# Design review: a minibinder for a Clostridiales acyl carrier protein

The target was an acyl carrier protein from a Clostridiales bacterium, a member of the family that carries growing acyl chains during fatty acid synthesis.

Target sequence: MEFEKVKKIIGNIIDIDVNKITLESTFEDMRVDSLDLVEIVMAIEDAFNITIEPGEDMQTVEDLIRYIRESK

Starting binder, 85 residues: PSAIERVLAIVLDNPVLTEDHGYEIIGLLKEAKRRFPDHPEIQRLIEEAAHYMKGLVRLYPPGTREYREDREALIARVERMVVLQ

Predicted complex (target, then binder):
């Protein structure tokens, strides 16, 4: 459920085929720059009613989903 | 006025930034990014501005030292971009 919502949010912000996004996808490989990441994070915070602190270990979609689940 | 100048106006006119201001600023920063694709310093300043903007709208309560410092940091980056454009 979180994964499907996260894919939709990413697809609304960057130009990517959401069907190719996997848990192992990295933000670097998806060519998400820092501005896109800020926008994605803000949209995620809104969708899940959480606050995401800046973190060094958020490199993959799975990392983001783990953070979402741990912040609920 | 340019997208960068519009960001500066929003920040200066609103000592307390709202979430709506944050989304408006993101849109303007994206426009600026498209206008200066081969300008490494402007690109870096855009990224730094977005970082400080998120802190102001999501992390720090207005009135804290962190809020005031990050607001000054945001203004400095945007002003620098105005000079560079």
């Amino acid at each position: 459920m979180e994964f499907e919502k996260v894919k939709k949010i990413i697809g609304n912000i960057i130009d990517i085929d959401v069907n190719k996004i996997t848990l192992e996808s990295t933000f670097e490989d998806m060519r998400v720059d820092s501005l896109d990441l800020v926008e994605i994070v803000m949209a995620i915070e809104d969708a899940f009613n959480i606050t995401i602190e800046p973190g060094e270990d958020m490199q993959t979609v799975e990392d983001l989903i783990r953070y979402i689940r741990e912040s609920k | 006025p340019s997208a960068i100048e519009r960001v500066l106006a929003i920040v200066l006119d609103n000592p307390v930034l709202t979430e709506d201001h944050g989304y408006e600023i993101i849109g303007l920063l994206k426009e600026a990014k498209r206008r200066f694709p081969d300008h490494p310093e402007i690109q870096r300043l855009i990224e730094e501005a977005a970082h400080y903007m998120k802190g102001l709208v999501r992390l720090y309560p207005p009135g804290t030292r962190e809020y005031r410092e990050d607001r000054e940091a945001l203004i400095a980056r945007v002003e620098r971009m105005v000079v560079l454009q």

The site was mainly an acidic helix running from S34 to D46, along with neighboring loop residues. Nonpolar L35, V38, V41, M42 and A43 lay among the carboxylates of D33, D36, E39, E45 and D46. The binder faced this surface with its second and third helices.

All structures and binding effects described here were predicted by computation, and none was measured in an experiment.

## 1. R58S

Swapping R58 in binder helix 3 for serine made a better predicted binder, which became the working design. The arginine had formed salt bridges with target E45 and D46, and had packed against M42 while hydrogen bonding to its backbone. Serine only grazed E45 and T51, but binder M53 and V57 now reached target M42, and binder I26 reached L35. Removing the long side chain may have allowed closer nonpolar packing.

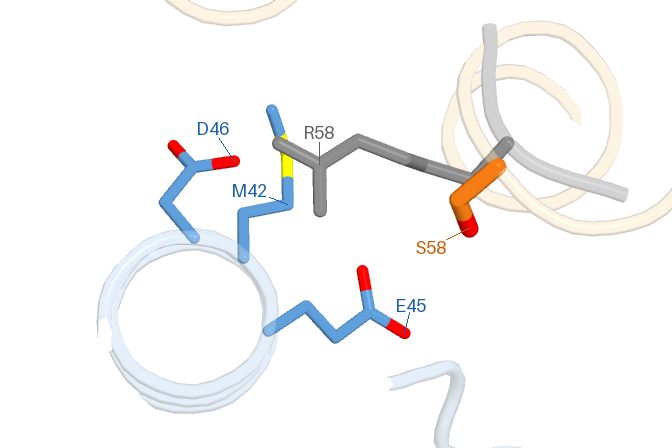
R58S beside target M42, E45 and D46, with the old side chain in gray, the new one in orange and target residues in blue. Each close-up shows one of several predicted models, with close polar atoms joined by dashes; a bond that most other predictions lack is treated as absent in the text.

## 2. A50L

Predicted binding was weaker with A50L in helix 3, and the swap was dropped. Alanine had only brushed target L35 and V38, whereas leucine rested against both and against S34. However, binder I26 traded L35 and M42 for V38, and binder E47 left S34. The added bulk apparently cost its neighbors more than it gained in this background.

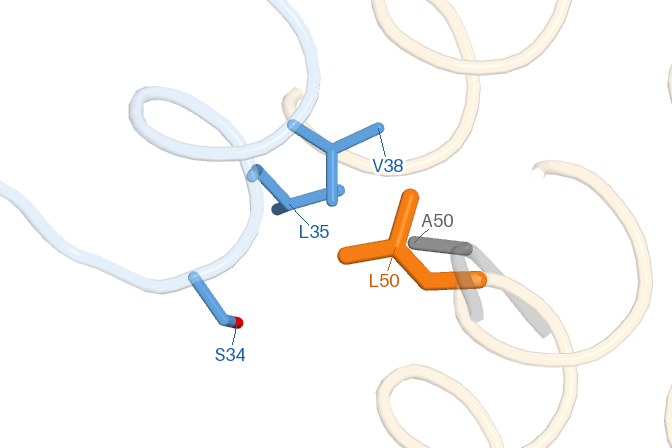
A50L with target S34, L35 and V38.

## 3. K30I

K30I in helix 2 gave a far poorer predicted binder, so lysine stayed. K30 had lain against target L35 and formed a salt bridge with E39. The variant could not be placed reliably on the target. Isoleucine has neither the reach nor the charge of lysine, a likely problem on this acidic surface.

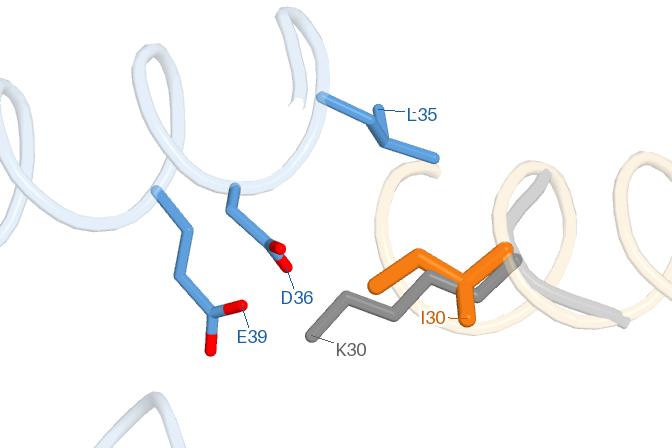
K30I, overlaid on the earlier design's pose, with target L35, D36 and E39.

## 4. L59P

Proline in place of L59 in helix 3 weakened predicted binding and was not kept. Leucine had packed against target E53, while proline made only glancing contact with P54. Binder I26 and M53 also lost target M42. Proline lacks the backbone NH used in helical hydrogen bonds, so it may have distorted the helix as well as removing a contact.

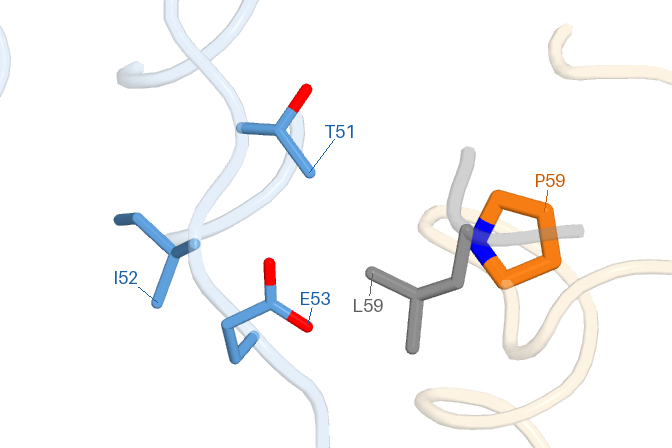
L59P near target T51, I52 and E53.

## 5. E47K

The charge reversal E47K in helix 3 made a poorer predicted binder, and glutamate was retained. E47 had sat against target S34, which lysine scarcely reached, although binder K54 gained contact with V38. A positive charge might seem suited to an acidic target, but the local fit at S34 appeared to matter more.

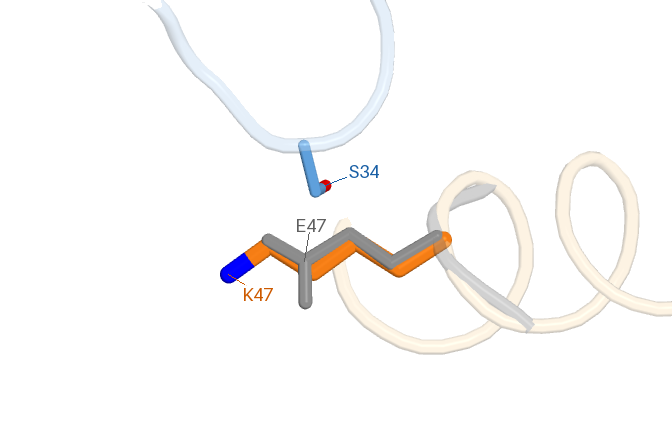
E47K next to target S34.

## 6. K30Y, E47T and V57W

Predicted binding was far weaker with K30Y, E47T and V57W together, and all were discarded. Binder K30 had engaged target L35 and E39, E47 had met S34, and V57 had covered M42. No dependable arrangement of the new complex emerged. Losing K30 was a plausible cause given step 3, but the other swaps could have contributed.

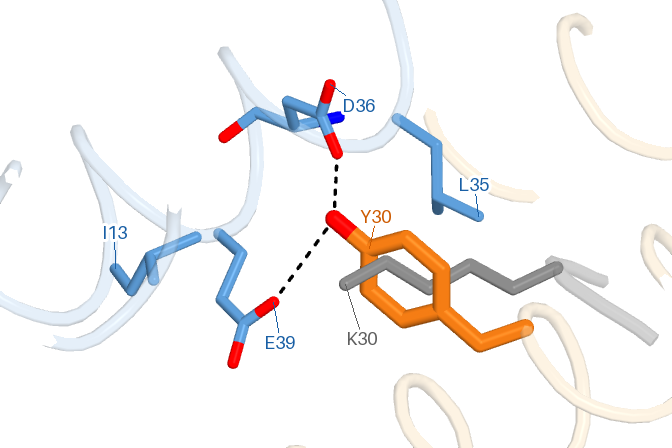
K30Y with target I13, L35, D36 and E39.

## 7. K33H

K33H in helix 2 produced a poorer predicted binder and was set aside. In the working design, lysine had been just within reach of target D33. Histidine lay against L35 instead, while binder I26 and L29 lost their contacts with that residue. A shorter, mostly neutral side chain probably gave up some attraction to D33 and disturbed the packing around L35.

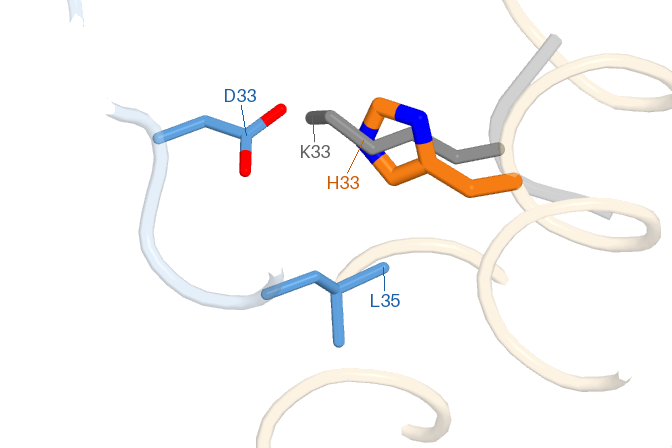
K33H beside target D33 and L35.

## 8. Y23F, L59K and D70F

Combining Y23F, L59K and D70F left predicted binding about the same, and the working design stood. In helix 2, F23 gave up the tyrosine's hydrogen bonds to target D46 and the A43 backbone, but packed against M42 and A43. Binder K59 added a salt bridge to target E53. Position 70, in helix 4, had no lasting target contact before or after. The swaps may each have been neutral, or their effects may have cancelled.

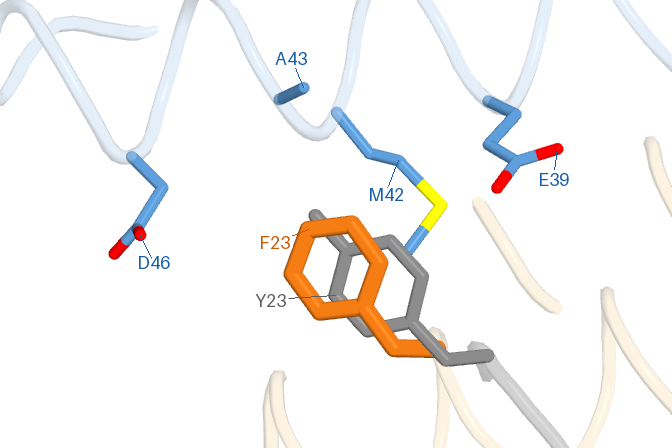
Y23F with target E39, M42, A43 and D46.

## 9. E19Q

Predicted binding was essentially unchanged by E19Q in helix 2, which was not carried forward. Glutamate had held a negative charge near target E45 and D46. Glutamine removed that charge and hydrogen bonded to D46, while binder I26 lost L35. Relieving the repulsion did not seem to be enough on its own.

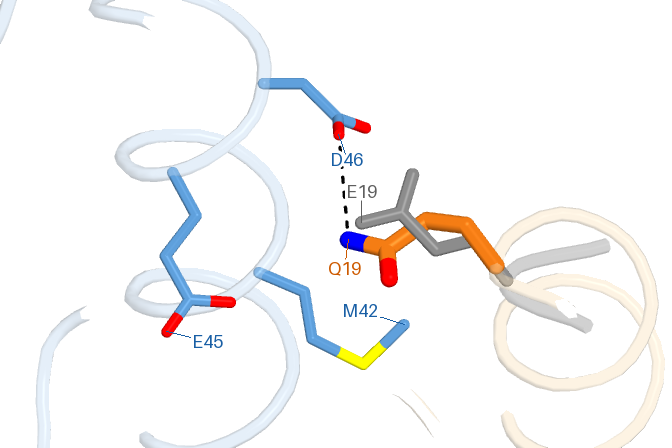
E19Q near target M42, E45 and D46.

## 10. Y23T, I26W and S58Y

The combination of Y23T, I26W and S58Y was a far poorer predicted binder and was rejected. Binder Y23 had contacted target M42, A43 and D46, I26 had packed among L35, E39 and M42, and S58 had skimmed E45 and T51. The variant had no trustworthy bound position. Removing one ring while adding large ones elsewhere could have spoiled the fit, though no single swap could be blamed.

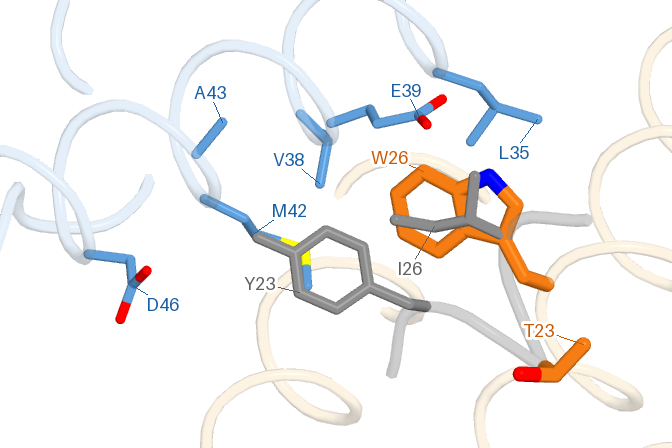
I26W and Y23T with target L35, V38, E39, M42, A43 and D46.

## 11. E19H

E19H strengthened predicted binding and joined R58S in the working design. Where glutamate had faced like charges, histidine packed against target M42 and D46 and hydrogen bonded to E45. Binder I46 gained L35, I26 shifted from L35 and M42 to V38, and V57 loosened from M42. Since glutamine had also removed the charge without benefit, the ring's packing and hydrogen bond geometry probably made the difference.

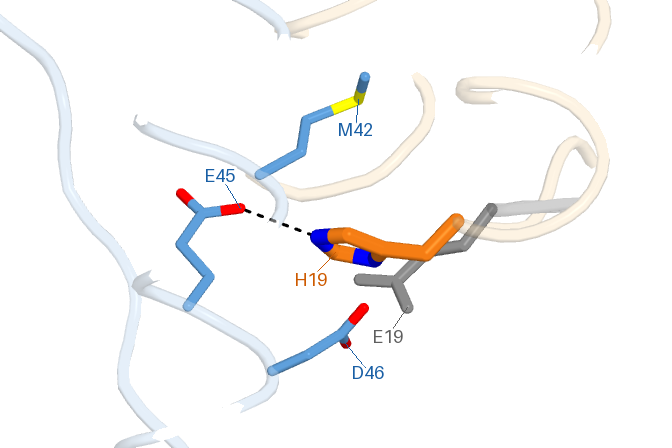
E19H near target M42, E45 and D46.

## 12. Y23L

With Y23L the design was a poorer predicted binder, so tyrosine remained. Leucine kept contact with target M42 but could not make the hydrogen bonds to D46 and the backbones of M42 and A43. Binder K54 also lost V41. Phenylalanine had been tolerated among the swaps of step 8, suggesting that the missing ring mattered more than the missing hydroxyl.

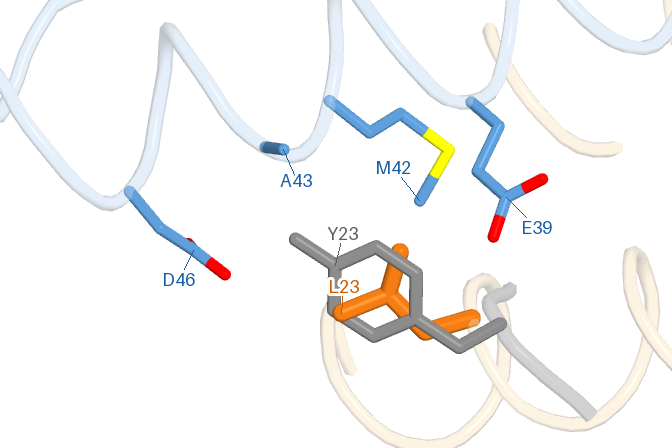
Y23L with target E39, M42, A43 and D46.

## 13. G22F, E47D and A50S

Predicted binding became far weaker with G22F, E47D and A50S, and none was kept. F22 in helix 2 pressed against target M42, which glycine had hardly touched, and D47 and S50 both hydrogen bonded to target S34. Meanwhile, binder H19 lost its packing with D46, Y23 its bond to the M42 backbone, and K30 its packing with L35. Those losses may have outweighed the gains, but the swaps' effects could not be separated.

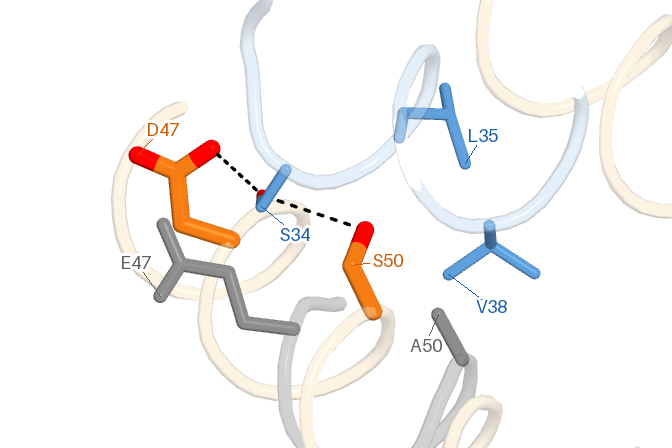
A50S and E47D beside target S34, L35 and V38.

## 14. S58N

S58N gave weaker predicted binding, leaving serine in place. Serine in the working design hydrogen bonded to target E45. Asparagine preserved that bond and added packing against T51, and binder K54 gained V38. The contacts did not explain the decline, although it agreed with step 1 in favoring a small residue here.

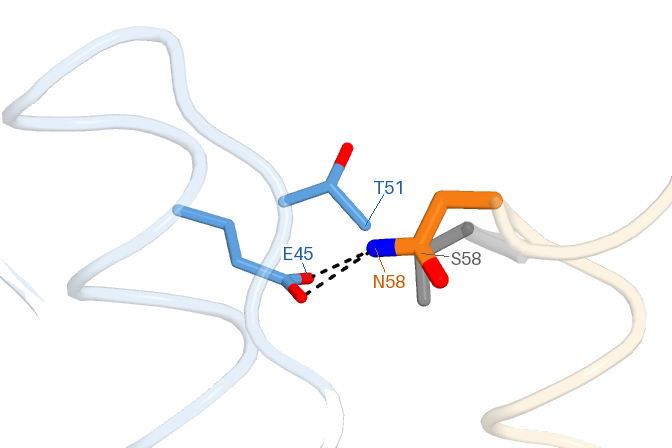
S58N with target E45 and T51.

## 15. G22S, A50E and V57M

G22S, A50E and V57M together made a far poorer predicted binder and were dropped. Binder G22 and V57 had lightly touched target M42, and A50 had done the same at L35 and V38. The variant's placement was too uncertain to assign contacts. A glutamate facing a nonpolar patch on an acidic target was a reasonable suspect, but it was not tested alone.

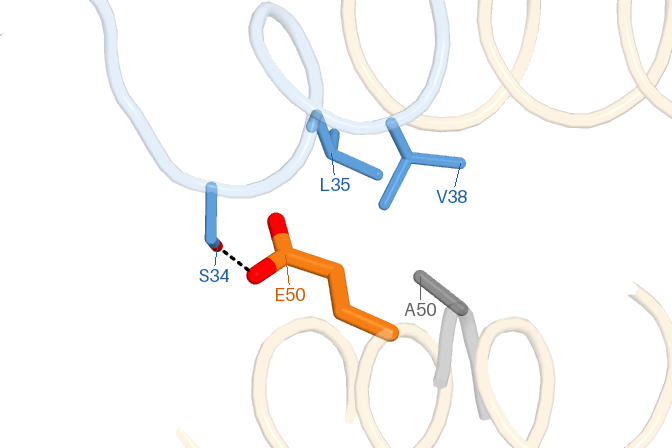
A50E with target S34, L35 and V38.

## 16. Y23F

On its own, Y23F left predicted binding about level, and the working design kept tyrosine. The hydroxyl's bonds to target D46 and the M42 and A43 backbones disappeared, while the phenyl ring lay across E39, M42 and A43. Binder I26 also regained L35 and M42. The extra packing seemed to offset the lost hydrogen bonds, as it had not with leucine.

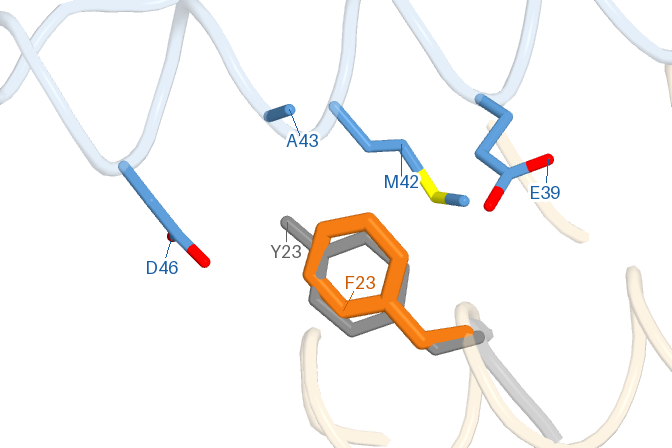
Y23F beside target E39, M42, A43 and D46.

## 17. L12R, Y23F and A50L

Predicted binding was stronger with L12R, Y23F and A50L, and all three entered the working design. F23 again exchanged hydrogen bonds for packing across target E39, M42 and A43. L50 settled against S34, L35 and V38, where alanine had made little contact. Binder K54 moved from V41 to V38, and V57 replaced M53 against target M42.

Position 12 in helix 1 made no consistent target contact, although arginine may have added long-range attraction to the acidic target. Y23F alone had been neutral, and A50L had been unfavorable before H19 was present, so the gain could be credited only to the combination in this background.

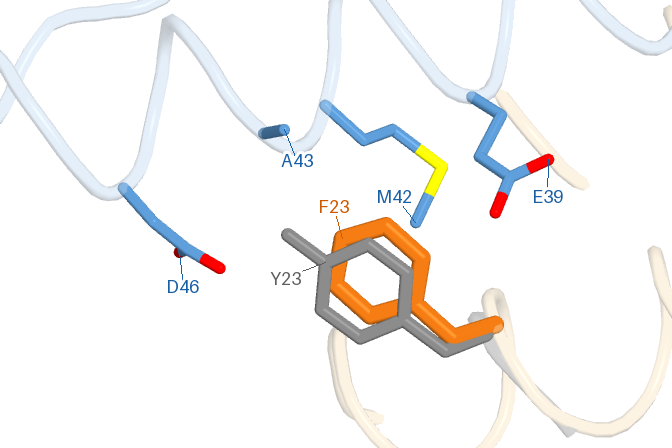
Y23F and target residues E39, M42, A43 and D46.

## 18. I26F

I26F in helix 2 made a far poorer predicted binder, and isoleucine was kept. Phenylalanine retained the contacts with target V38 and E39 and added M42, but binder I46 lost L35 and L50 lost V38. The larger ring may have crowded the center of the interface and held part of helix 3 away from the target.

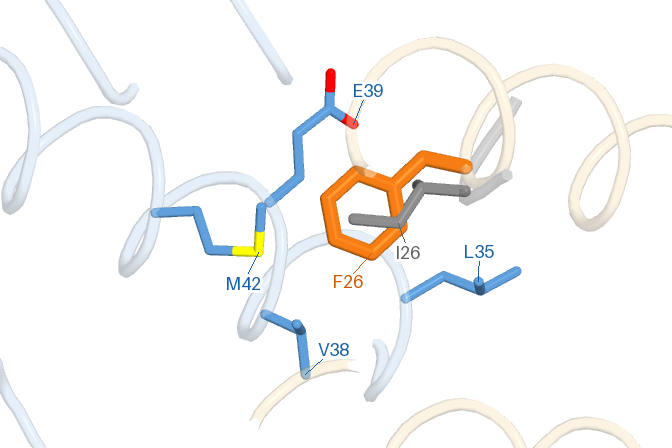
I26F with target L35, V38, E39 and M42.

## The final design

The best design came from step 17 and carried L12R, E19H, Y23F, A50L and R58S. It was a far better predicted binder than the start, with a confidently modelled interface.

Final sequence: PSAIERVLAIVRDNPVLTHDHGFEIIGLLKEAKRRFPDHPEIQRLIEEALHYMKGLVSLYPPGTREYREDREALIARVERMVVLQ

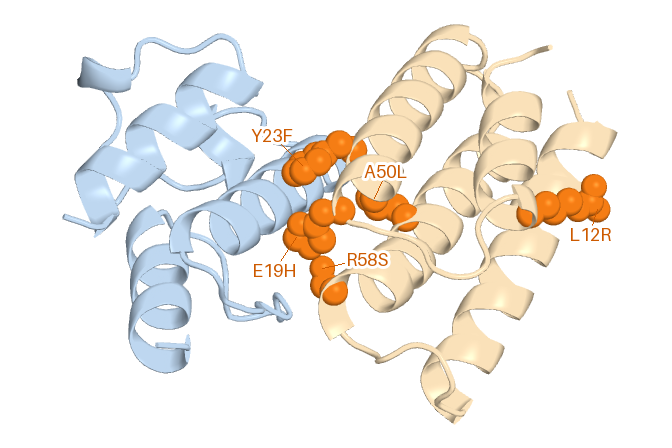
The whole final complex, with the target in pale blue, the binder in pale orange and side chains that differ from the start as orange spheres.

## What this target wanted from a binder

The predictions favored closely fitted nonpolar cover over target L35, V38 and M42, supplied by binder F23, I26, L29, I46, L50 and V57. Position 23 did best with an aromatic ring, with or without a hydroxyl, and position 26 with isoleucine. Leucine at 50 depended on context, appearing in an improvement only alongside other swaps.

Around that core, the predictions favored positive or hydrogen bonding partners for the target's carboxylates. Binder K30 paired with target D36 and E39, K33 with D33, and K54, which was never swapped, with E45. Binder H19 bonded to target E45 and D46, and the small S58 to E45. At the edges, binder E47 bonded to target S34, and L59 rested against E53.

The predictions argued most strongly against replacing K30 or putting an aromatic residue at 26. They also disfavored leucine at 23, histidine at 33, lysine at 47, proline at 59 and the larger residues tried at 58. Polar residues at 50 appeared only in far poorer combinations, which left them suspect but untested alone. A side chain that gained contacts often still weakened predicted binding, particularly when its neighbors lost theirs.